# Fitting a nanobody to a Flavobacterium peptidylprolyl isomerase

The starting design is a 121-residue nanobody that sits against a mostly helical surface of its target, a peptidylprolyl isomerase from Flavobacterium.

Target sequence: MSHFFWNKAKINLDLIPQTINPLKMKRILAIFVLFFAFGLSSYAQERNENFVTLAKKDSKDVVTLLQLGDKEEIDFFNLFYYKYDEQSKTSSDERKKVIANVITKKLEASLTAENFDKLKRNTALFERVIN

Starting design: QVQLVESGGGLVQAGGSLRLSCAASGFNFFPLLAAWYRQAPGKEREWVAAIRGFGSTTRYADSVKGRFTISRDNAKNTVYLQMNSLKPEDTAVYYCNVGVYRVNLDLTNYWGQGTQVTVSA

All three binding loops take part. F29 in CDR1 lies against target F76 and L79, F54 in CDR2 reaches target V102 and I103, and Y101 in CDR3 meets target F77. Numbering runs sequentially along each chain and follows no antibody scheme.

Every structure and binding change here is a computer prediction, and none has been measured. Each mutant is compared with the parent, the best design up to that point.

## 1. F29Q and L33D

Problem: In CDR1, F29 packs against target D75, F76, L79 and K106, and L33 against target Y43. Should F29Q with L33D be a priority to make?

Solution: No, predicted binding falls, and the mutant has no reliable placement. Losing hydrophobic contact probably hurts, though either substitution could be responsible.

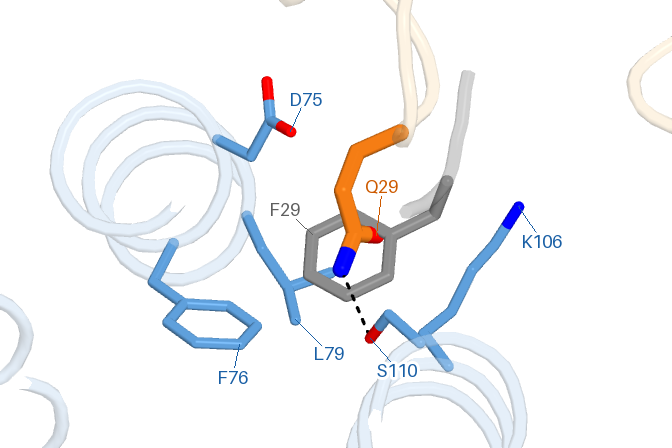
F29Q near target D75, F76, L79 and K106, with the old side chain gray, the new one orange and target residues blue. Dashes in these pictures mark polar contacts in a single prediction; some don't hold up in repeat predictions, and the text doesn't count them.

## 2. P31V

Problem: P31 in CDR1 has no steady target contact. Would P31V bind any differently from the parent?

Solution: Yes, it is predicted to bind more weakly, in an uncertain position. Contacts don't explain this, but proline's rigidity may help shape the loop in this parent.

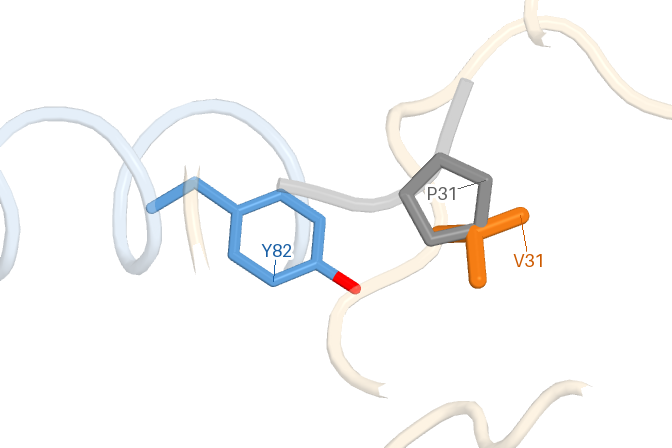
P31V with target Y82.

## 3. L105F and D106T

Problem: In CDR3, L105 touches target V52 and makes a backbone hydrogen bond to target R47, while D106 has no steady partner. Does L105F with D106T help or harm?

Solution: It helps predicted binding and becomes the parent. The binder shifts, and F105 keeps the backbone bond while packing against target K56, I74 and F77. T106 only grazes target R47. The larger ring plausibly covers this patch better, although the substitutions' effects cannot be separated.

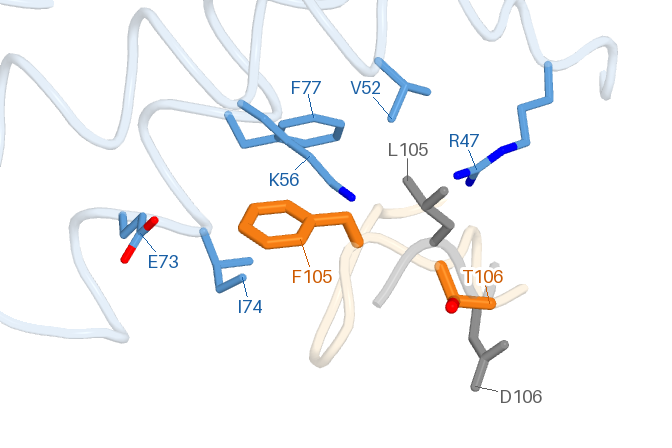
L105F and D106T with target R47, K56, I74 and F77.

## 4. F54I and F105E

Problem: F54 now contacts target E86, I99, V102 and I103, and F105 covers target K56, I74 and F77. Does F54I with F105E deserve priority?

Solution: No, predicted binding drops sharply, with no dependable pose. Removing rings from two largely hydrophobic patches probably costs too much packing.

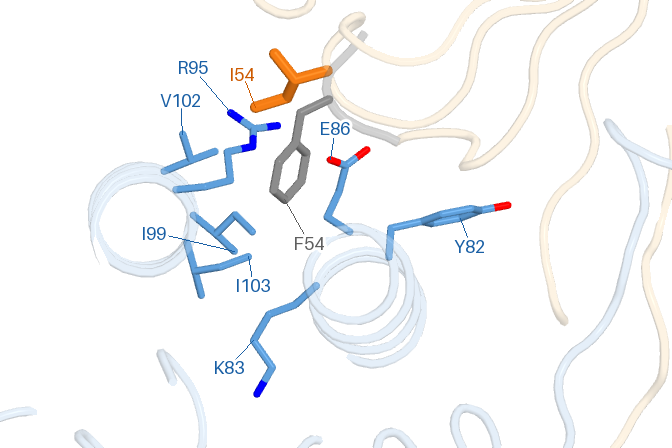
F54I overlaid on the parent's pose, near target E86, I99, V102 and I103.

## 5. R52W and L107N

Problem: R52 in CDR2 forms a salt bridge with target D85 but lies near the similarly charged target K89. L107 in CDR3 rests on target Q45. Would R52W with L107N change binding?

Solution: Yes, modelled binding is far weaker, and the placement is uncertain. Tryptophan may be too bulky here, or asparagine may replace leucine's packing poorly.

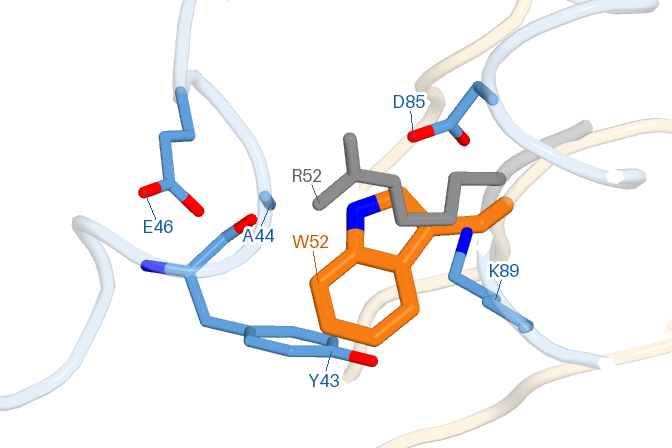
R52W overlaid on the parent's pose, near target D85 and K89.

## 6. Y101F

Problem: Y101 lies against target F77 and Y81, and its backbone bonds to target N78. Does removing its hydroxyl with Y101F help or harm?

Solution: It improves predicted binding and is carried forward. F101 keeps those contacts and adds packing against target N78 and Y82. Elsewhere, F54 gains target L79 and K83, and T57 hydrogen bonds to target K89. The less polar ring seems to settle better among the target's aromatics.

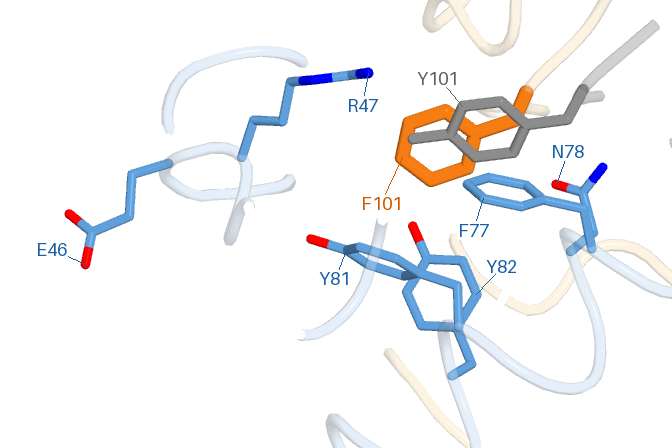
Y101F among target F77, N78, Y81 and Y82.

## 7. N97G

Problem: N97, at the base of CDR3, originally bonded to target Y43 but has no steady contact in this parent. Is N97G worth prioritizing?

Solution: No, computed binding falls steeply, and no clear pose emerges. Contacts offer no explanation, though glycine may loosen the loop's foundation.

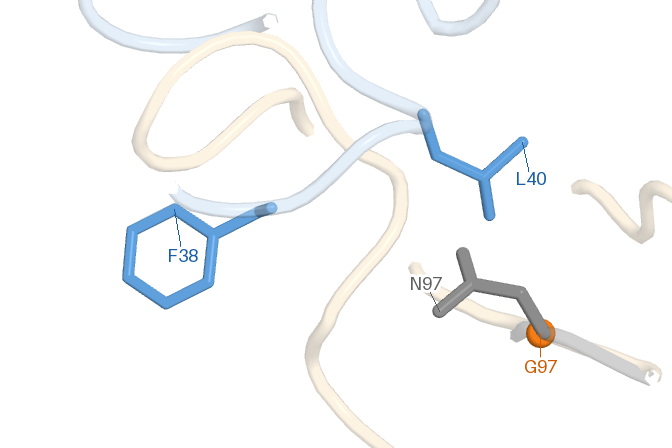
N97G overlaid on the parent's pose, with target F38 and L40.

## 8. G99D and F101R

Problem: G99 in CDR3 has no steady partner, while F101 nestles among target F77, N78, Y81 and Y82. Would G99D with F101R bind differently?

Solution: Yes, far more weakly in the prediction, which cannot place it reliably. Arginine may suit the aromatic patch poorly, and aspartate may crowd the loop.

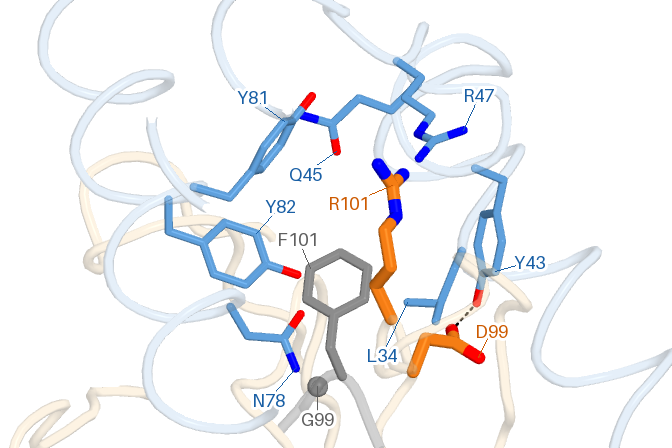
F101R and G99D with target Y43, N78, Y81 and Y82.

## 9. L32D

Problem: L32 in CDR1 leans on target Y82. Is L32D helpful or harmful?

Solution: It is predicted to be very harmful, leaving no convincing pose. Aspartate probably gives up packing against the ring and adds a charge that is costly to bury.

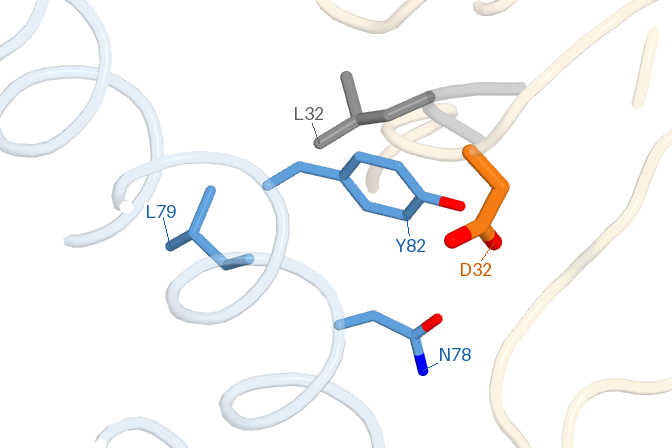
L32D overlaid on the parent's pose, near target N78, L79 and Y82.

## 10. G53K and F105E

Problem: G53 in CDR2 brushes target E86, and F105 sits on target K56, I74 and F77. Should G53K with F105E move up the queue?

Solution: No, expected binding plunges, and the pose is unresolved. Each new charge has an opposite charge nearby, but that is apparently not enough. Both F105E mutants fare badly, suggesting the ring matters, although neither isolates it.

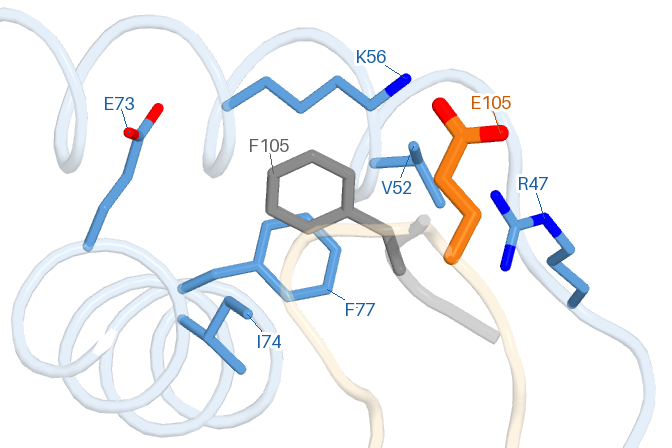
F105E overlaid on the parent's pose, near target K56, I74 and F77.

## 11. F29Y

Problem: F29 touches target D75 and L79 in this parent. Would adding a hydroxyl with F29Y make a difference?

Solution: Yes, predicted binding weakens. The binder shifts, Y29 retains only target D75, and T57 loses its bond to target K89. The site may accommodate the polar tip poorly.

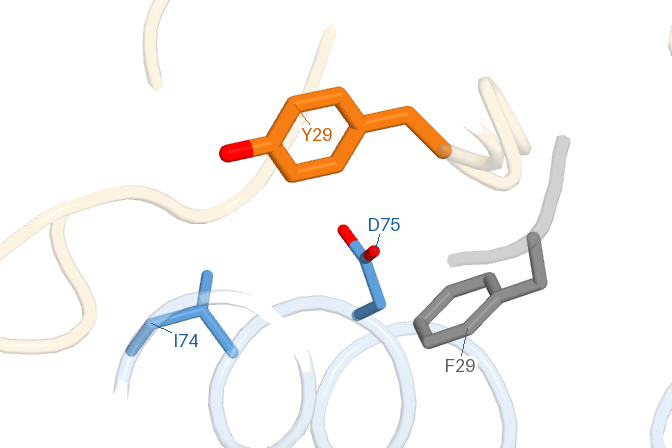
F29Y near target I74 and D75, with the parent overlaid on the new pose.

## 12. F29Y and N97I

Problem: F29 meets target D75 and L79, and N97 lacks a steady partner. Does pairing F29Y with N97I help or harm?

Solution: It harms modelled binding. Y29 keeps both contacts and I97 reaches target L40, but the binder's framework residue W47 leaves target Y43. Lost contact with target L79 therefore cannot explain both F29Y results.

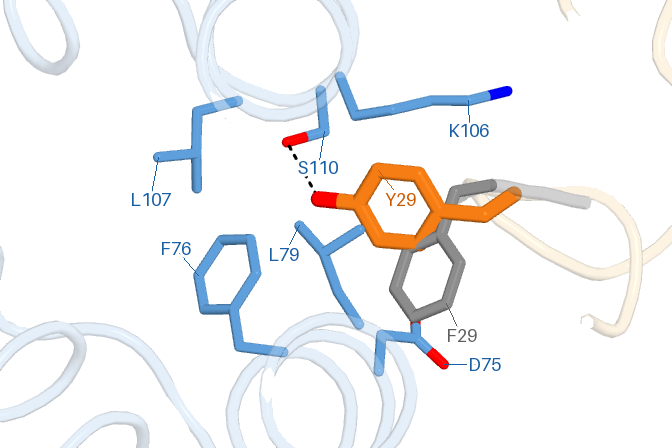
F29Y near target D75, F76 and L79, with the parent overlaid on the new pose.

## 13. G55N and F101T

Problem: G55 in CDR2 lightly touches target E86, and F101 packs against target F77, N78, Y81 and Y82. Is G55N with F101T one to prioritize?

Solution: No, predicted binding falls a long way, without a trustworthy pose. Threonine is probably too small to replace the ring, though losing glycine could also strain CDR2.

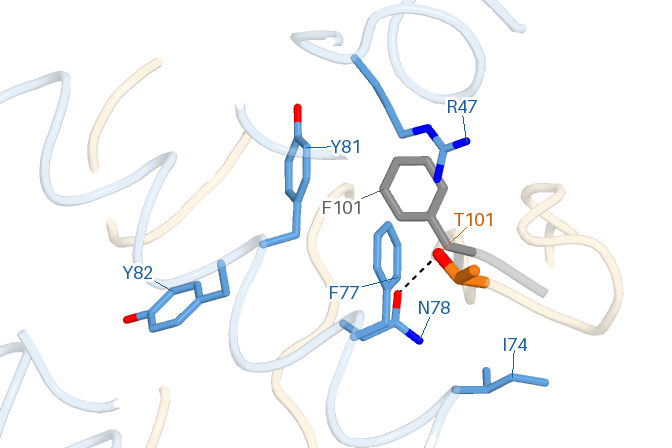
F101T with target F77, N78, Y81 and Y82.

## 14. F54M

Problem: F54 contacts target L79, Y82, K83, E86, V102, I103 and K106. Would F54M, which stays hydrophobic, bind any differently?

Solution: Yes, computed binding is weaker. In a shifted pose, M54 keeps the backbone bond to target E86 and touches target Y82, E86, I99 and V102, while F101 loses target Y82. A flexible chain seems to fill this pocket less well than a broad ring.

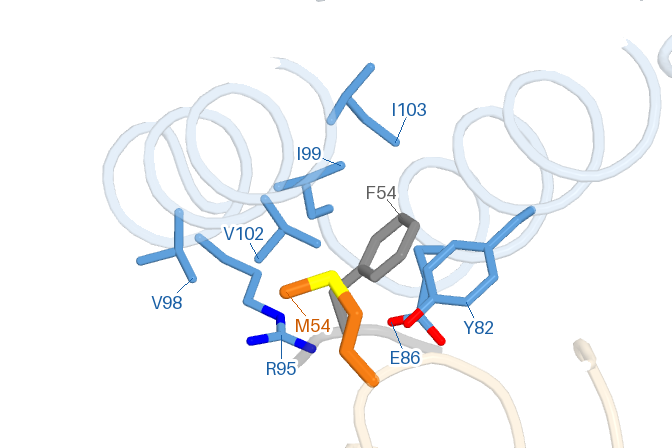
F54M among target Y82, E86, I99 and V102.

## 15. N109D

Problem: N109, late in CDR3, only skims target S41. Does N109D help or hurt?

Solution: It hurts predicted binding. The binder shifts, D109 just reaches target N7, and binder W47 loses target Y43. Such faint contacts at position 109 explain little, so the charge may act indirectly.

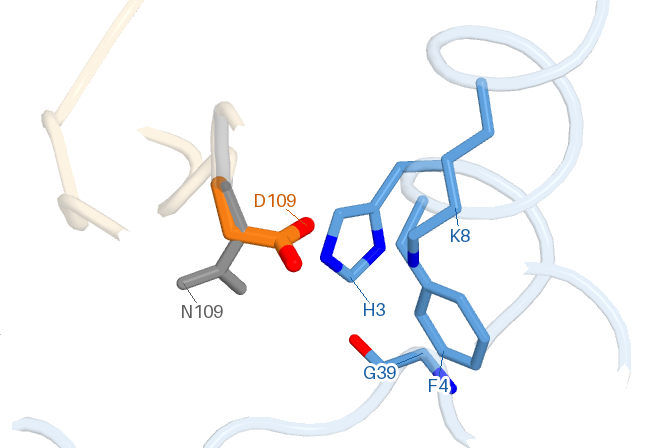
N109D with target H3, F4, K8 and G39, and the parent overlaid on the new pose.

## 16. F29R and F54R

Problem: F29 touches target D75 and L79, and F54's partners include target E86, V102 and I103. Should F29R with F54R get priority?

Solution: No, expected binding is much weaker, and the placement is unreliable. Both sites include an acid, but their hydrophobic surfaces and nearby lysines probably disfavor arginine.

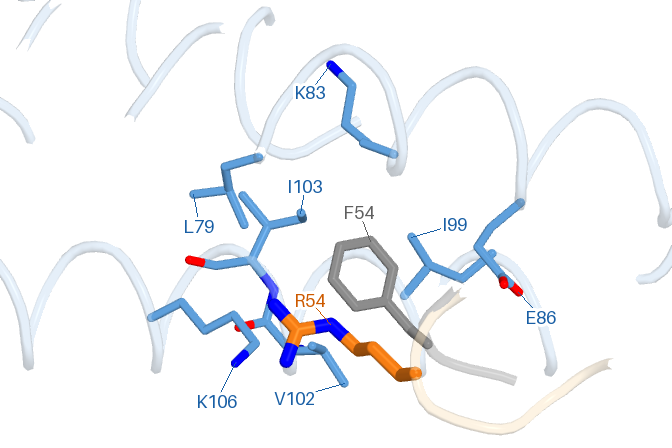
F54R overlaid on the parent's pose, near target K83, E86, V102 and K106.

## 17. P31V and R52S

Problem: P31 has no steady contact. R52 hydrogen bonds to target Q45 and pairs with target D85, still close to target K89. Would P31V with R52S change binding?

Solution: Yes, predicted binding strengthens, and this becomes the parent. The binder shifts, V31 packs against target L79 and K106, and S52 hydrogen bonds to target E86. The backbones of binder G53 and S56 gain bonds to that glutamate too.

Serine may relieve repulsion and let CDR2 close around target E86, outweighing the lost salt bridge. P31V alone lowered predicted binding in the starting design, so it either depends on its context or is offset by R52S.

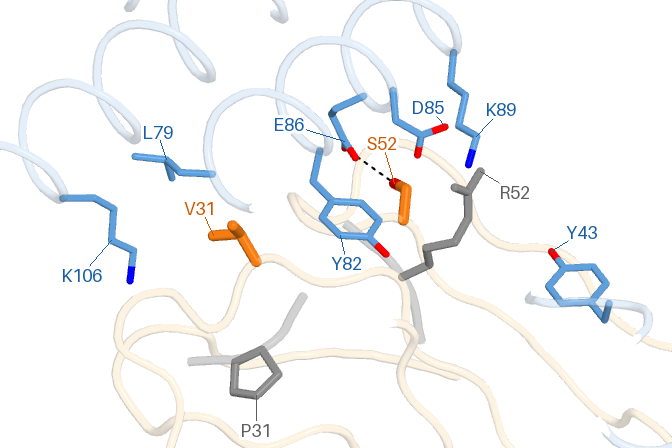
R52S and P31V with target L79, D85, E86, K89 and K106.

## 18. F29Y and L33Y

Problem: F29 now contacts target D75, F76, L79, K106 and S110, and L33 rests on target Y82. Does F29Y with L33Y help or harm?

Solution: It greatly harms predicted binding. The binder moves, Y29 loses target L79 and K106, and Y33 trades target Y82 for L40. Binder V31 also leaves target L79, and G53 loses its bond to target E86. The two larger side chains may push CDR1 out of place.

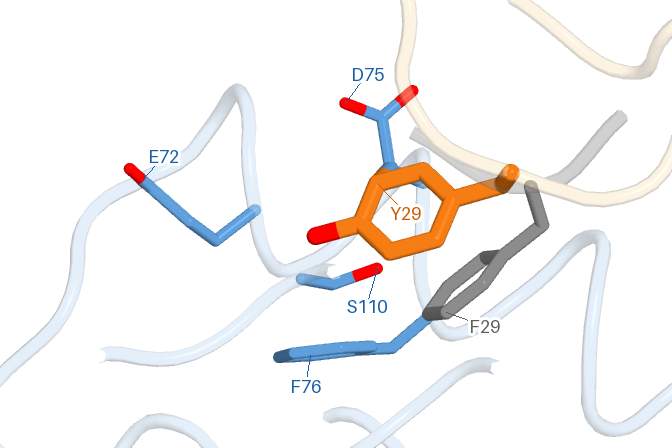
F29Y near target D75, F76 and S110, with the parent overlaid on the new pose.

## What this target wants

The best design is mutant 17, which carries P31V, R52S, Y101F, L105F and D106T. It is predicted to bind far better than the start, with a confidently modelled interface.

Final design: QVQLVESGGGLVQAGGSLRLSCAASGFNFFVLLAAWYRQAPGKEREWVAAISGFGSTTRYADSVKGRFTISRDNAKNTVYLQMNSLKPEDTAVYYCNVGVFRVNFTLTNYWGQGTQVTVSA

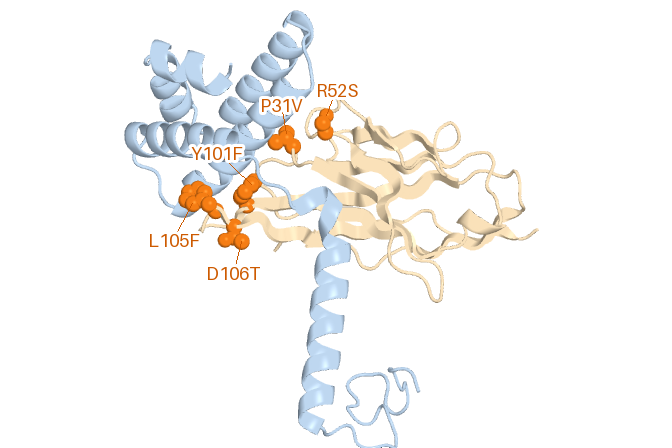
The final complex, with the target pale blue, the binder pale orange and side chains that differ from the start as orange spheres.

The predictions favor phenylalanine at four binder positions: 29 against target F76 and L79, 54 against target I99, V102 and I103, 101 among target F77, Y81 and Y82, and 105 beside target I74 and F77. Single substitutions support it over tyrosine at 29 and 101 and over methionine at 54. The evidence at 105 comes only from pairs.

Around those rings, the predictions favor aliphatic CDR1 side chains, especially L32 against target Y82, with V31 favored only alongside S52. In CDR2, they favor small residues whose hydroxyls and backbone can hydrogen bond to target E86.

They argue against putting charges at the hydrophobic positions, even when an opposite charge sits nearby. They also favor keeping binder N97 and N109, since a residue with little direct contact is not necessarily free to change.